The binder covers a largely helical surface of a DUF7674 domain-containing protein from Pseudoalteromonas luteoviolacea, where aromatic and aliphatic side chains lie among charged ones. It is a 66-residue minibinder that meets this surface mainly through helices 1 and 3. All structures and outcomes here are computed predictions, not measurements.

Target sequence: MTSNQVVELVVSKCSLIADKWLEHRAFWGDSVAGVYNDINVVAHYLVELYELGQAGDFEAIFDAVESVLVKAEDEVKTLIIVGLFEDIQNIASHKVFSYEPFEKWLGPISRKYWHDIGVFWEQK

Starting binder sequence: MNIEFIELRKEFFFNFVKDTDNPEVIEIFEEAQKLIKKIKETGEFTKEQRQELKALFRAIKYIVNR

Here is the predicted structure of the unmutated complex.
């Protein structure tokens, strides 16, 4: 699985993200935003959906992410952990609910790496 | 020290520098590489080094999302 396919996978699991993603792609036209920019946009969408109480697809999204993460090579693994997970944590940390609520949708390998981000930076 | 996470951070910085000629990104990458090399050589990841690496990480994120 390639890094671009990770973005497509997340989008495929949530119709609300898919609609916003199509608008994002239409805005850029034929331009290519880097994969870490793309995943940052997705992270913003997920935190917004959570804030709006529209997390119905989150289990399917993070189950798919867990399946990829278990088999991922270094490039894809880095995109998921340092890109997706860390961006969600950074974005959500500025909200009243913070990022801890996202843990309930994470599979075991995802939850380990999600926790390790905070340990790595020595943040509580 | 979490060596796996050190390698993930190295991979992250490399993904930004490989497709750019932006001197700010290149300088941040070079500083990050020097820091990561020292962490790996000493086997220690001090509080000061975490603050430095986090600042370099945030600088790249700021440039990308500007």
């Amino acid at each position: 699985m390639t890094s671009n396919q990770v973005v497509e996978l997340v989008v495929s699991k949530c119709s609300l993200i898919a609609d916003k993603w199509l608008e994002h792609r239409a805005f850029w036209g034929d331009s290519v935003a880097g994969v870490y920019n793309d995943i940052n946009v997705v992270a913003h969408y997920l935190v917004e959906l959570y804030e709006l109480g529209q997390a119905g697809d989150f289990e399917a999204i993070f189950d798919a992410v867990e399946s990829v993460l278990v088999k991922a090579e270094d490039e894809v693994k880095t995109l998921i952990i340092v890109g997706l997970f860390e961006d969600i944590q950074n974005i959500a940390s500025h909200k009243v609910f913070s990022y801890e609520p996202f843990e309930k949708w994470l599979g075991p390998i995802s939850r380990k790496y999600w926790h390790d981000i905070g340990v790595f930076w020595e943040q509580k | 020290m979490n060596i796996e996470f050190i390698e993930l951070r190295k991979e992250f910085f490399f993904n930004f520098v490989k497709d750019t000629d932006n001197p700010e990104v290149i300088e941040i990458f070079e500083e990050a590489q020097k820091l990561i090399k020292k962490i790996k050589e000493t086997g220690e990841f001090t509080k000061e080094q975490r603050q430095e690496l986090k600042a370099l990480f945030r600088a790249i994120k700021y440039i990308v999302n500007r």

Each trial makes a substitution in the working design, the best binder predicted so far.

## Trial 1: F5K

Q: In predicted binding, is F5K an improvement or a regression?

A: A large regression. Binder Phe5, in helix 1, lies against target Ile81, Tyr113, Asp116, Ile117 and Phe120. With lysine, the binder cannot be placed reliably, perhaps because a charge is costly in this mostly nonpolar patch.

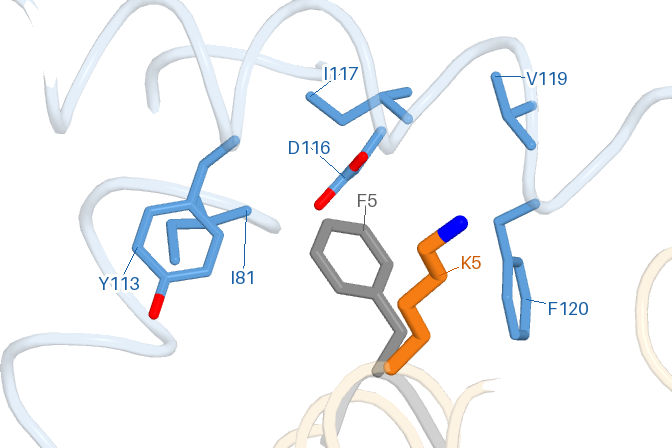
F5K, with the old side chain gray, the new one orange, and target Ile81, Tyr113, Asp116, Ile117 and Phe120 blue. Throughout, dashed lines are the polar contacts of just the one model drawn; the text follows the consensus of the predictions, so the two can differ.

## Trial 2: R50Q

Q: How does modelled binding shift, if at all, with R50Q?

A: It shifts downward. Binder Arg50, in helix 3, hydrogen-bonds to the backbone of target Phe120 and rests against Trp121 and Glu122. The shorter glutamine bonds to target Gln123 instead. That exchange apparently costs more than is recovered by a new salt bridge between binder Lys18 and target Glu75.

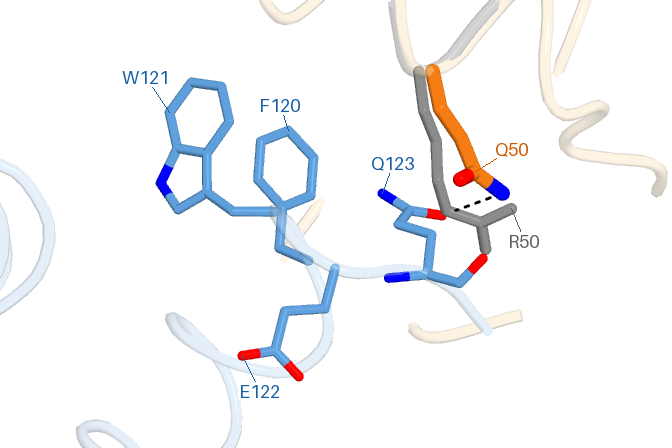
R50Q beside target Phe120, Trp121, Glu122 and Gln123.

## Trial 3: N2R

Q: Might the N2R variant be expected to bind more poorly?

A: Yes, much poorer binding is expected. Binder Asn2, in a loop, only grazes target Asp116, yet arginine leaves the binder's placement uncertain. So slight a contact does not explain the loss.

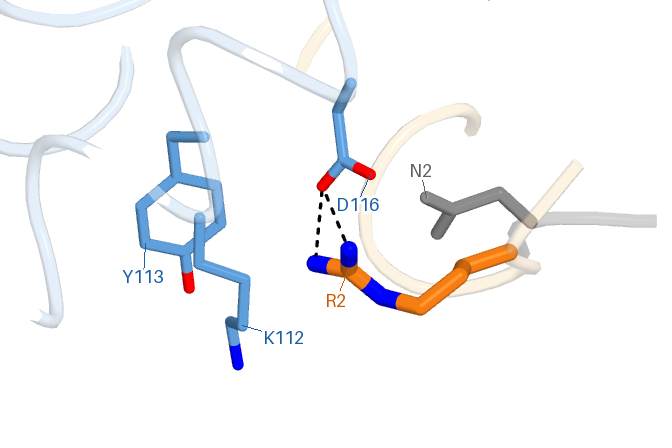
N2R near target Lys112, Tyr113 and Asp116.

## Trial 4: K54P

Q: Does K54P improve complementarity at the interface?

A: No, predicted binding worsens sharply. Binder Lys54 leans on target Trp121, and the proline variant yields no dependable complex. Proline lacks the backbone amide hydrogen that helices use, so it probably disrupts helix 3.

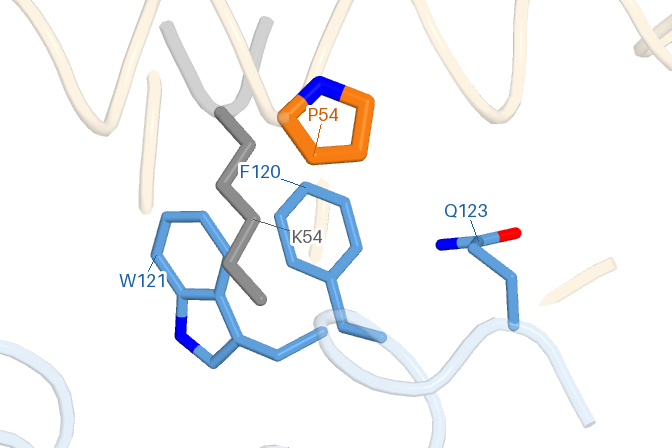
K54P with target Phe120, Trp121 and Gln123.

## Trial 5: F12M

Q: Is the F12M variant likely to gain or lose affinity?

A: It is predicted to lose affinity. Binder Phe12, in helix 1, contacts target Tyr36 and Val82, and methionine keeps both partners. A flexible chain may fill that space less well than a broad, rigid ring.

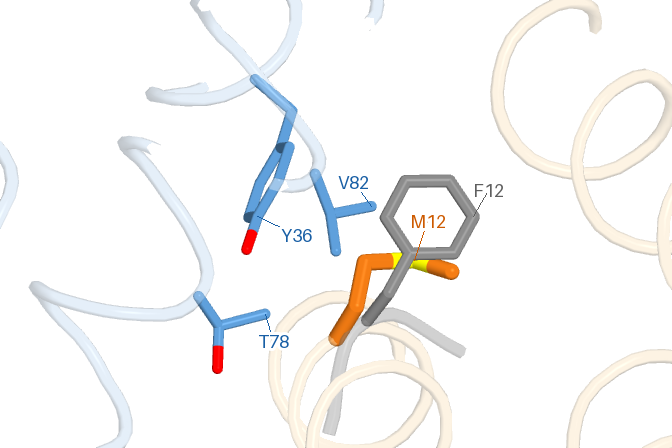
F12M beside target Tyr36, Thr78 and Val82.

## Trial 6: K61L

Q: Suppose K61L is present. Does the design become a poorer binder?

A: Yes, a poorer one is predicted. Binder Lys61, in helix 3, forms a salt bridge with target Asp87. Leucine has no charge and finds no lasting partner, so the missing bridge is the likely cost.

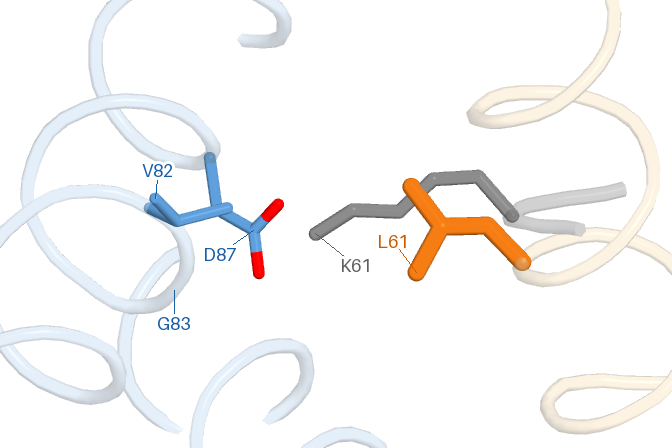
K61L near target Val82, Gly83 and Asp87.

## Trial 7: F5N

Q: Is F5N an improvement or a regression in computed binding?

A: Neither; it performs on par, and the working design keeps Phe5. Of the ring's target partners, asparagine retains only Phe120, so the contacts do not explain this tolerance. Set beside F5K, it suggests that lysine's charge or length matters more than losing the ring.

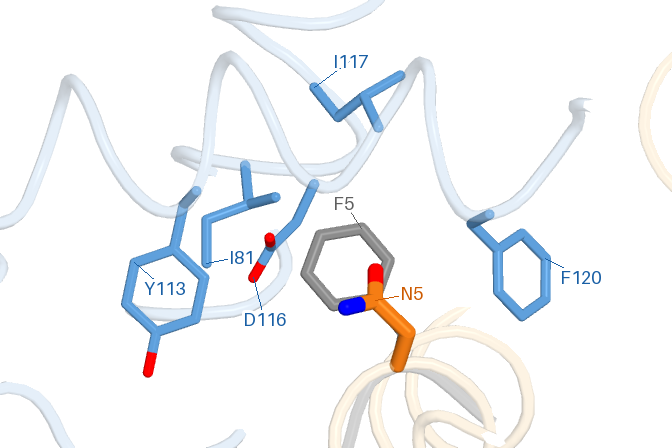
F5N among target Ile81, Tyr113, Asp116, Ile117 and Phe120.

## Trial 8: K61Y

Q: Which way, if either, does K61Y move predicted binding?

A: Downward. Tyrosine gives up the salt bridge to target Asp87 and merely brushes that residue, Asn40 and Asn90. Binder Lys18 pairs with target Glu75, but as with leucine, removing the charge at binder position 61 appears costly.

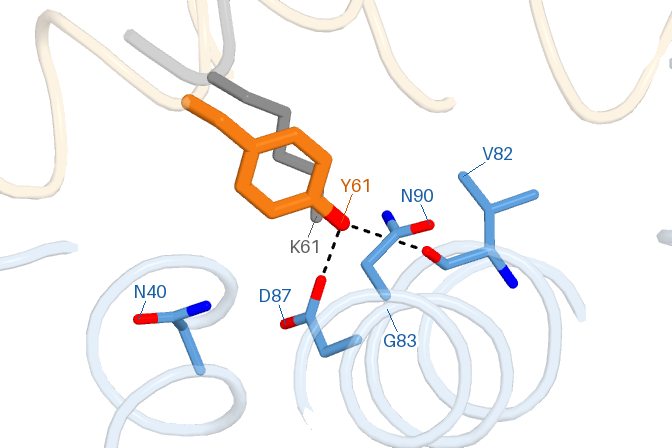
K61Y near target Asn40, Asp87 and Asn90.

## Trial 9: I6V

Q: Should we expect the I6V variant to bind more poorly?

A: Yes, far poorer binding is expected. Binder Ile6, in helix 1, sits against target Phe120, and with valine no trustworthy binding arrangement emerges. The shorter side chain may fall short of the ring, though that hardly accounts for so large a loss.

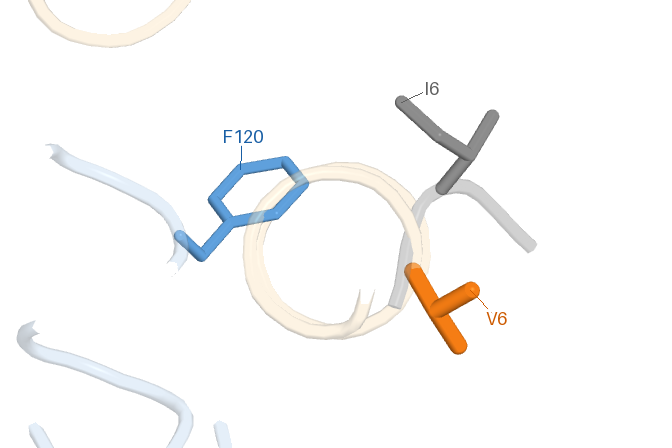
I6V laid onto the earlier design's pose, beside target Phe120.

## Trial 10: F57N

Q: Does F57N make the interface more complementary?

A: Yes, predicted binding improves, and F57N enters the working design. Binder Phe57, in helix 3, lies against target Val82 and Glu86, whereas asparagine contacts target Trp121. A small polar group plausibly suits the neighbourhood of acidic Glu86 better. Binder Lys18 also bridges to target Glu75, although that bridge accompanies earlier losses too.

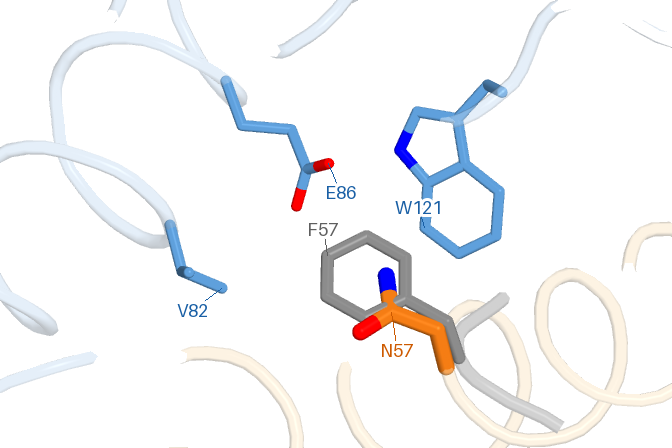
F57N with target Val82, Glu86 and Trp121.

## Trial 11: F12V

Q: Is affinity likely to rise or fall with F12V?

A: It is predicted to fall steeply. Valine replaces the binder ring that meets target Tyr36 and Val82, and the complex becomes uncertain. Together with the milder loss from methionine, this suggests that the position needs bulk and reach.

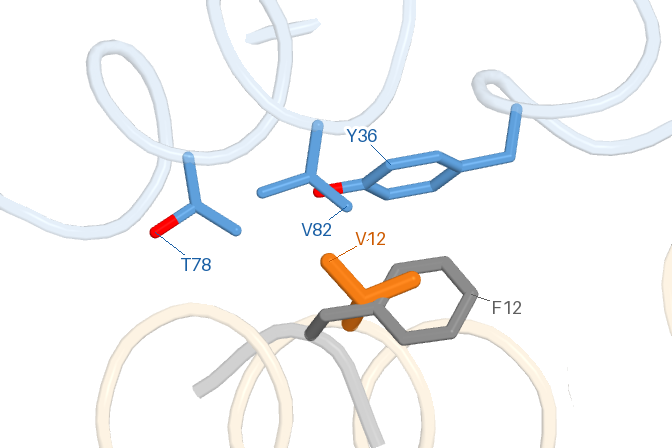
F12V near target Tyr36, Thr78 and Val82.

## Trial 12: I6E

Q: Suppose the design carries I6E. Is it a poorer binder?

A: Yes, a far poorer one is predicted. With glutamate replacing the isoleucine that touches target Phe120, the binder has no well-defined placement. Since valine also fares badly, both size and nonpolar character probably count here.

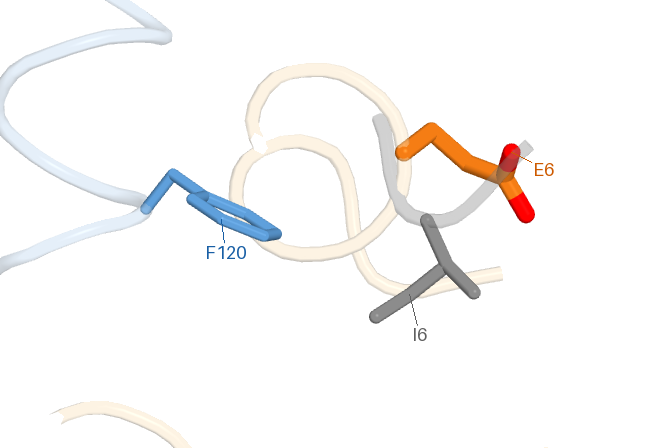
I6E laid onto the earlier design's pose, next to target Phe120.

## Trial 13: F16Q

Q: For modelled binding, is F16Q an improvement or a regression?

A: A large improvement, and it is carried forward. Binder Phe16, in helix 1, touches target Tyr36 in the starting design but has no consistent partner in the working design. Glutamine restores that contact, while binder Leu8 loses target Ile81. An amide may suit this apparently exposed spot better than an unengaged hydrophobic ring.

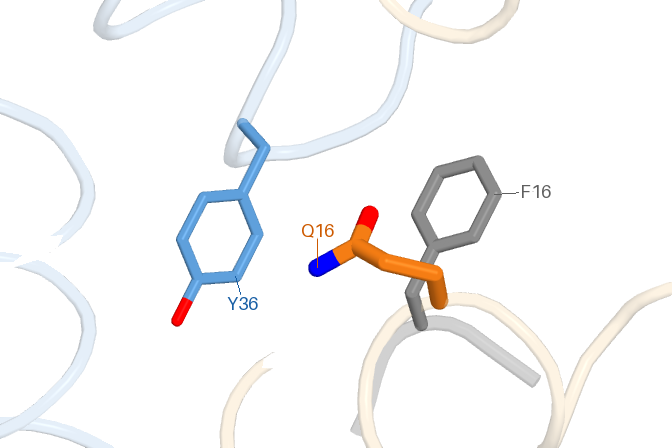
F16Q beside target Tyr36.

## Trial 14: R9Y

Q: How does computed binding shift, if at all, with R9Y?

A: It shifts upward, and R9Y joins the working design. Binder Arg9, in helix 1, contacts target Val82, Phe120 and Trp121 and forms a salt bridge with Glu86. Tyrosine lies against all of these and hydrogen-bonds to Glu86 and Trp121, so a ring with a polar tip seems to outweigh the lost charge. Binder Leu8 regains target Ile81, while binder Val64 loses target Tyr36.

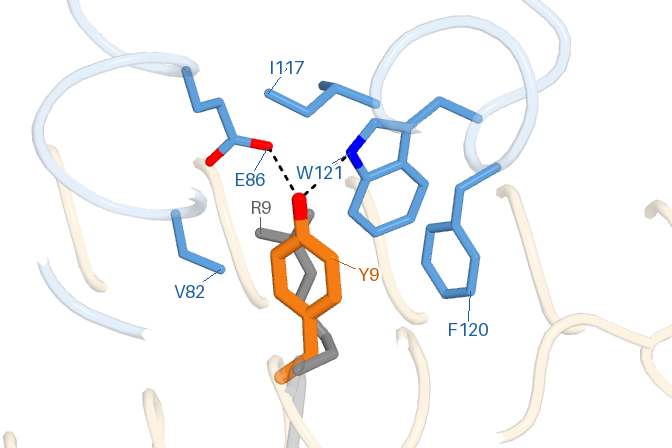
R9Y among target Val82, Glu86, Phe120 and Trp121.

## Trial 15: E11S

Q: Might E11S be expected to weaken binding?

A: No; similar binding is expected, and the substitution is not kept. Binder Glu11, in helix 1, rests against target Asp74 and Thr78. Serine instead hydrogen-bonds to Thr78, and binder Val64 recovers target Tyr36, apparently an even trade.

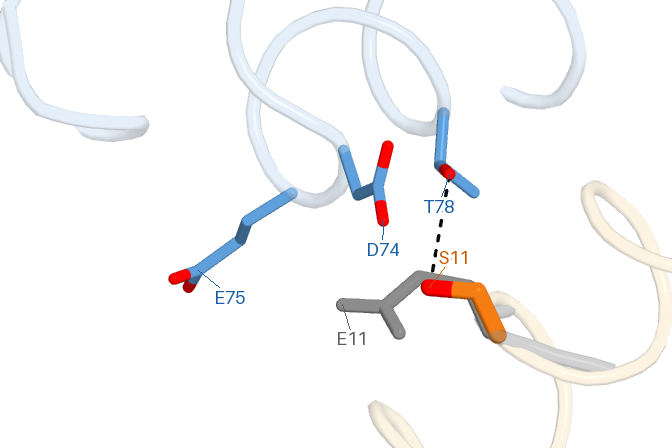
E11S near target Asp74, Glu75 and Thr78.

## Trial 16: E11N

Q: Does E11N improve the fit with the target?

A: No, predicted binding is essentially unchanged, and binder Glu11 stays. Asparagine keeps the contact with target Thr78 but drops Asp74. Both neutral replacements suggest that the charge here contributes little.

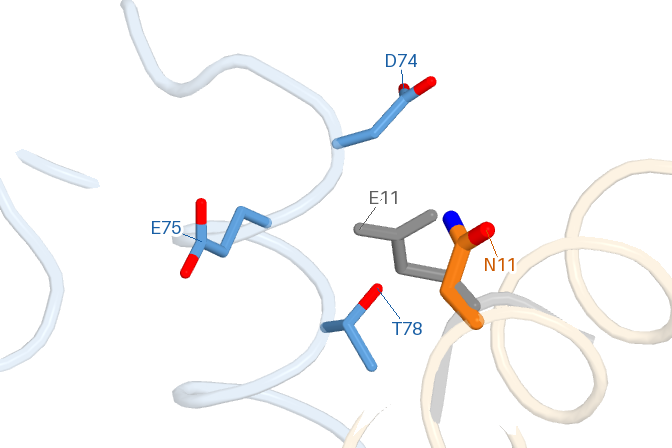
E11N beside target Asp74, Glu75 and Thr78.

## Trial 17: L53F

Q: Is the L53F variant likely to gain or lose affinity?

A: A large loss is predicted. Phenylalanine touches target Phe120 and Trp121, just as binder Leu53 does from helix 3, but its bulk seems to shift the interface. Binder Tyr9 loses its packing against target Glu86, binder Asn57 leaves target Trp121, and binder Val64 loses its backbone hydrogen bond to target Asn37. New contacts form elsewhere, but binder Glu11 also approaches the like-charged target Asp74.

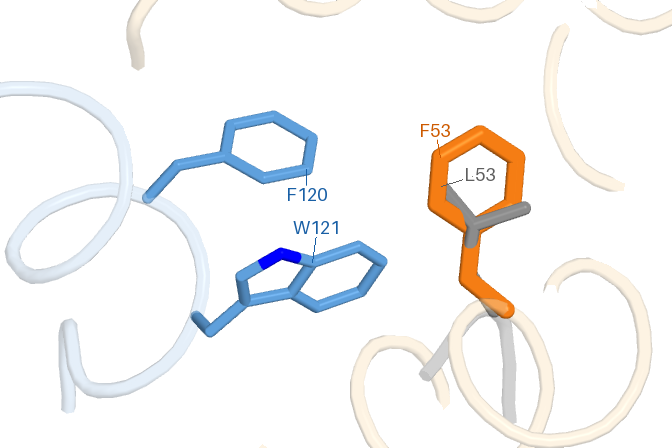
L53F with target Phe120 and Trp121.

## Trial 18: L8A

Q: Suppose L8A is present. Does the design bind more poorly?

A: Yes, poorer binding is predicted. Binder Leu8, in helix 1, nestles against target Lys77, Thr78 and Ile81, while alanine only skims Thr78 and Val82. Despite some new contacts elsewhere, binder Phe5 loses target Ile81 and Tyr113, and binder Ile6 loses target Phe120. Leucine therefore probably helps seat the helix.

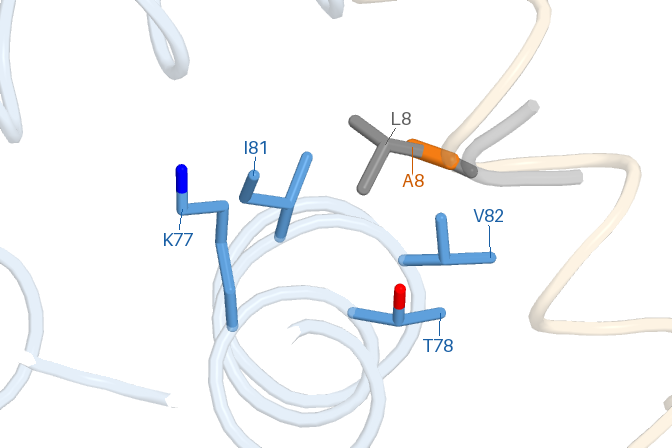
L8A near target Lys77, Thr78, Ile81 and Val82.

## What the target wants

The best design carries F57N+F16Q+R9Y. It is predicted to bind far better than the starting design, with a confidently modelled interface.

Final binder sequence: MNIEFIELYKEFFFNQVKDTDNPEVIEIFEEAQKLIKKIKETGEFTKEQRQELKALNRAIKYIVNR

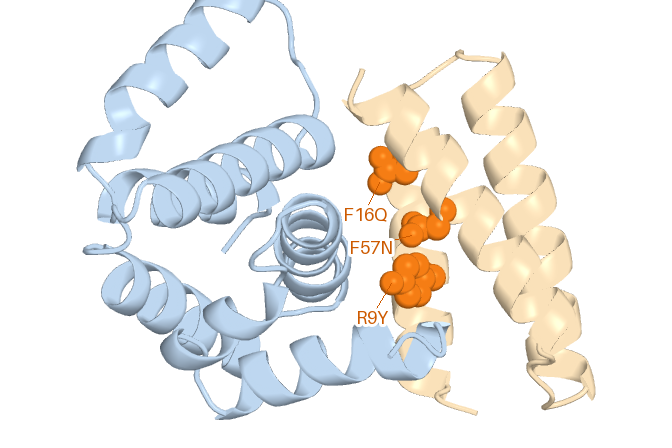
The final complex, with the target pale blue, the binder pale orange and the side chains of F57N+F16Q+R9Y as orange spheres.

On binder helix 1, the predictions favor well-fitted hydrophobic side chains: Ile6 against target Phe120, Leu8 against target Lys77, Thr78 and Ile81, and Phe12 against target Tyr36 and Val82. They also favor tyrosine at position 9, combining packing with hydrogen bonds to target Glu86 and Trp121, and glutamine at position 16 beside target Tyr36.

On binder helix 3, they favor Leu53 against target Phe120 and Trp121, and the small polar Asn57, which hydrogen-bonds to target Glu86 in the final complex. Long, positive side chains suit the nearby acids, with binder Arg50 bridging to target Glu122 and binder Lys61 to target Glu86 and Asp87.

Binder position 11 tolerates small polar residues, and position 5 accepts asparagine but not lysine. The predictions argue against shrinking positions 6, 8 or 12, putting an acid at 6, removing the charge at 50 or 61, enlarging 53, or placing arginine at 2 or proline at 54.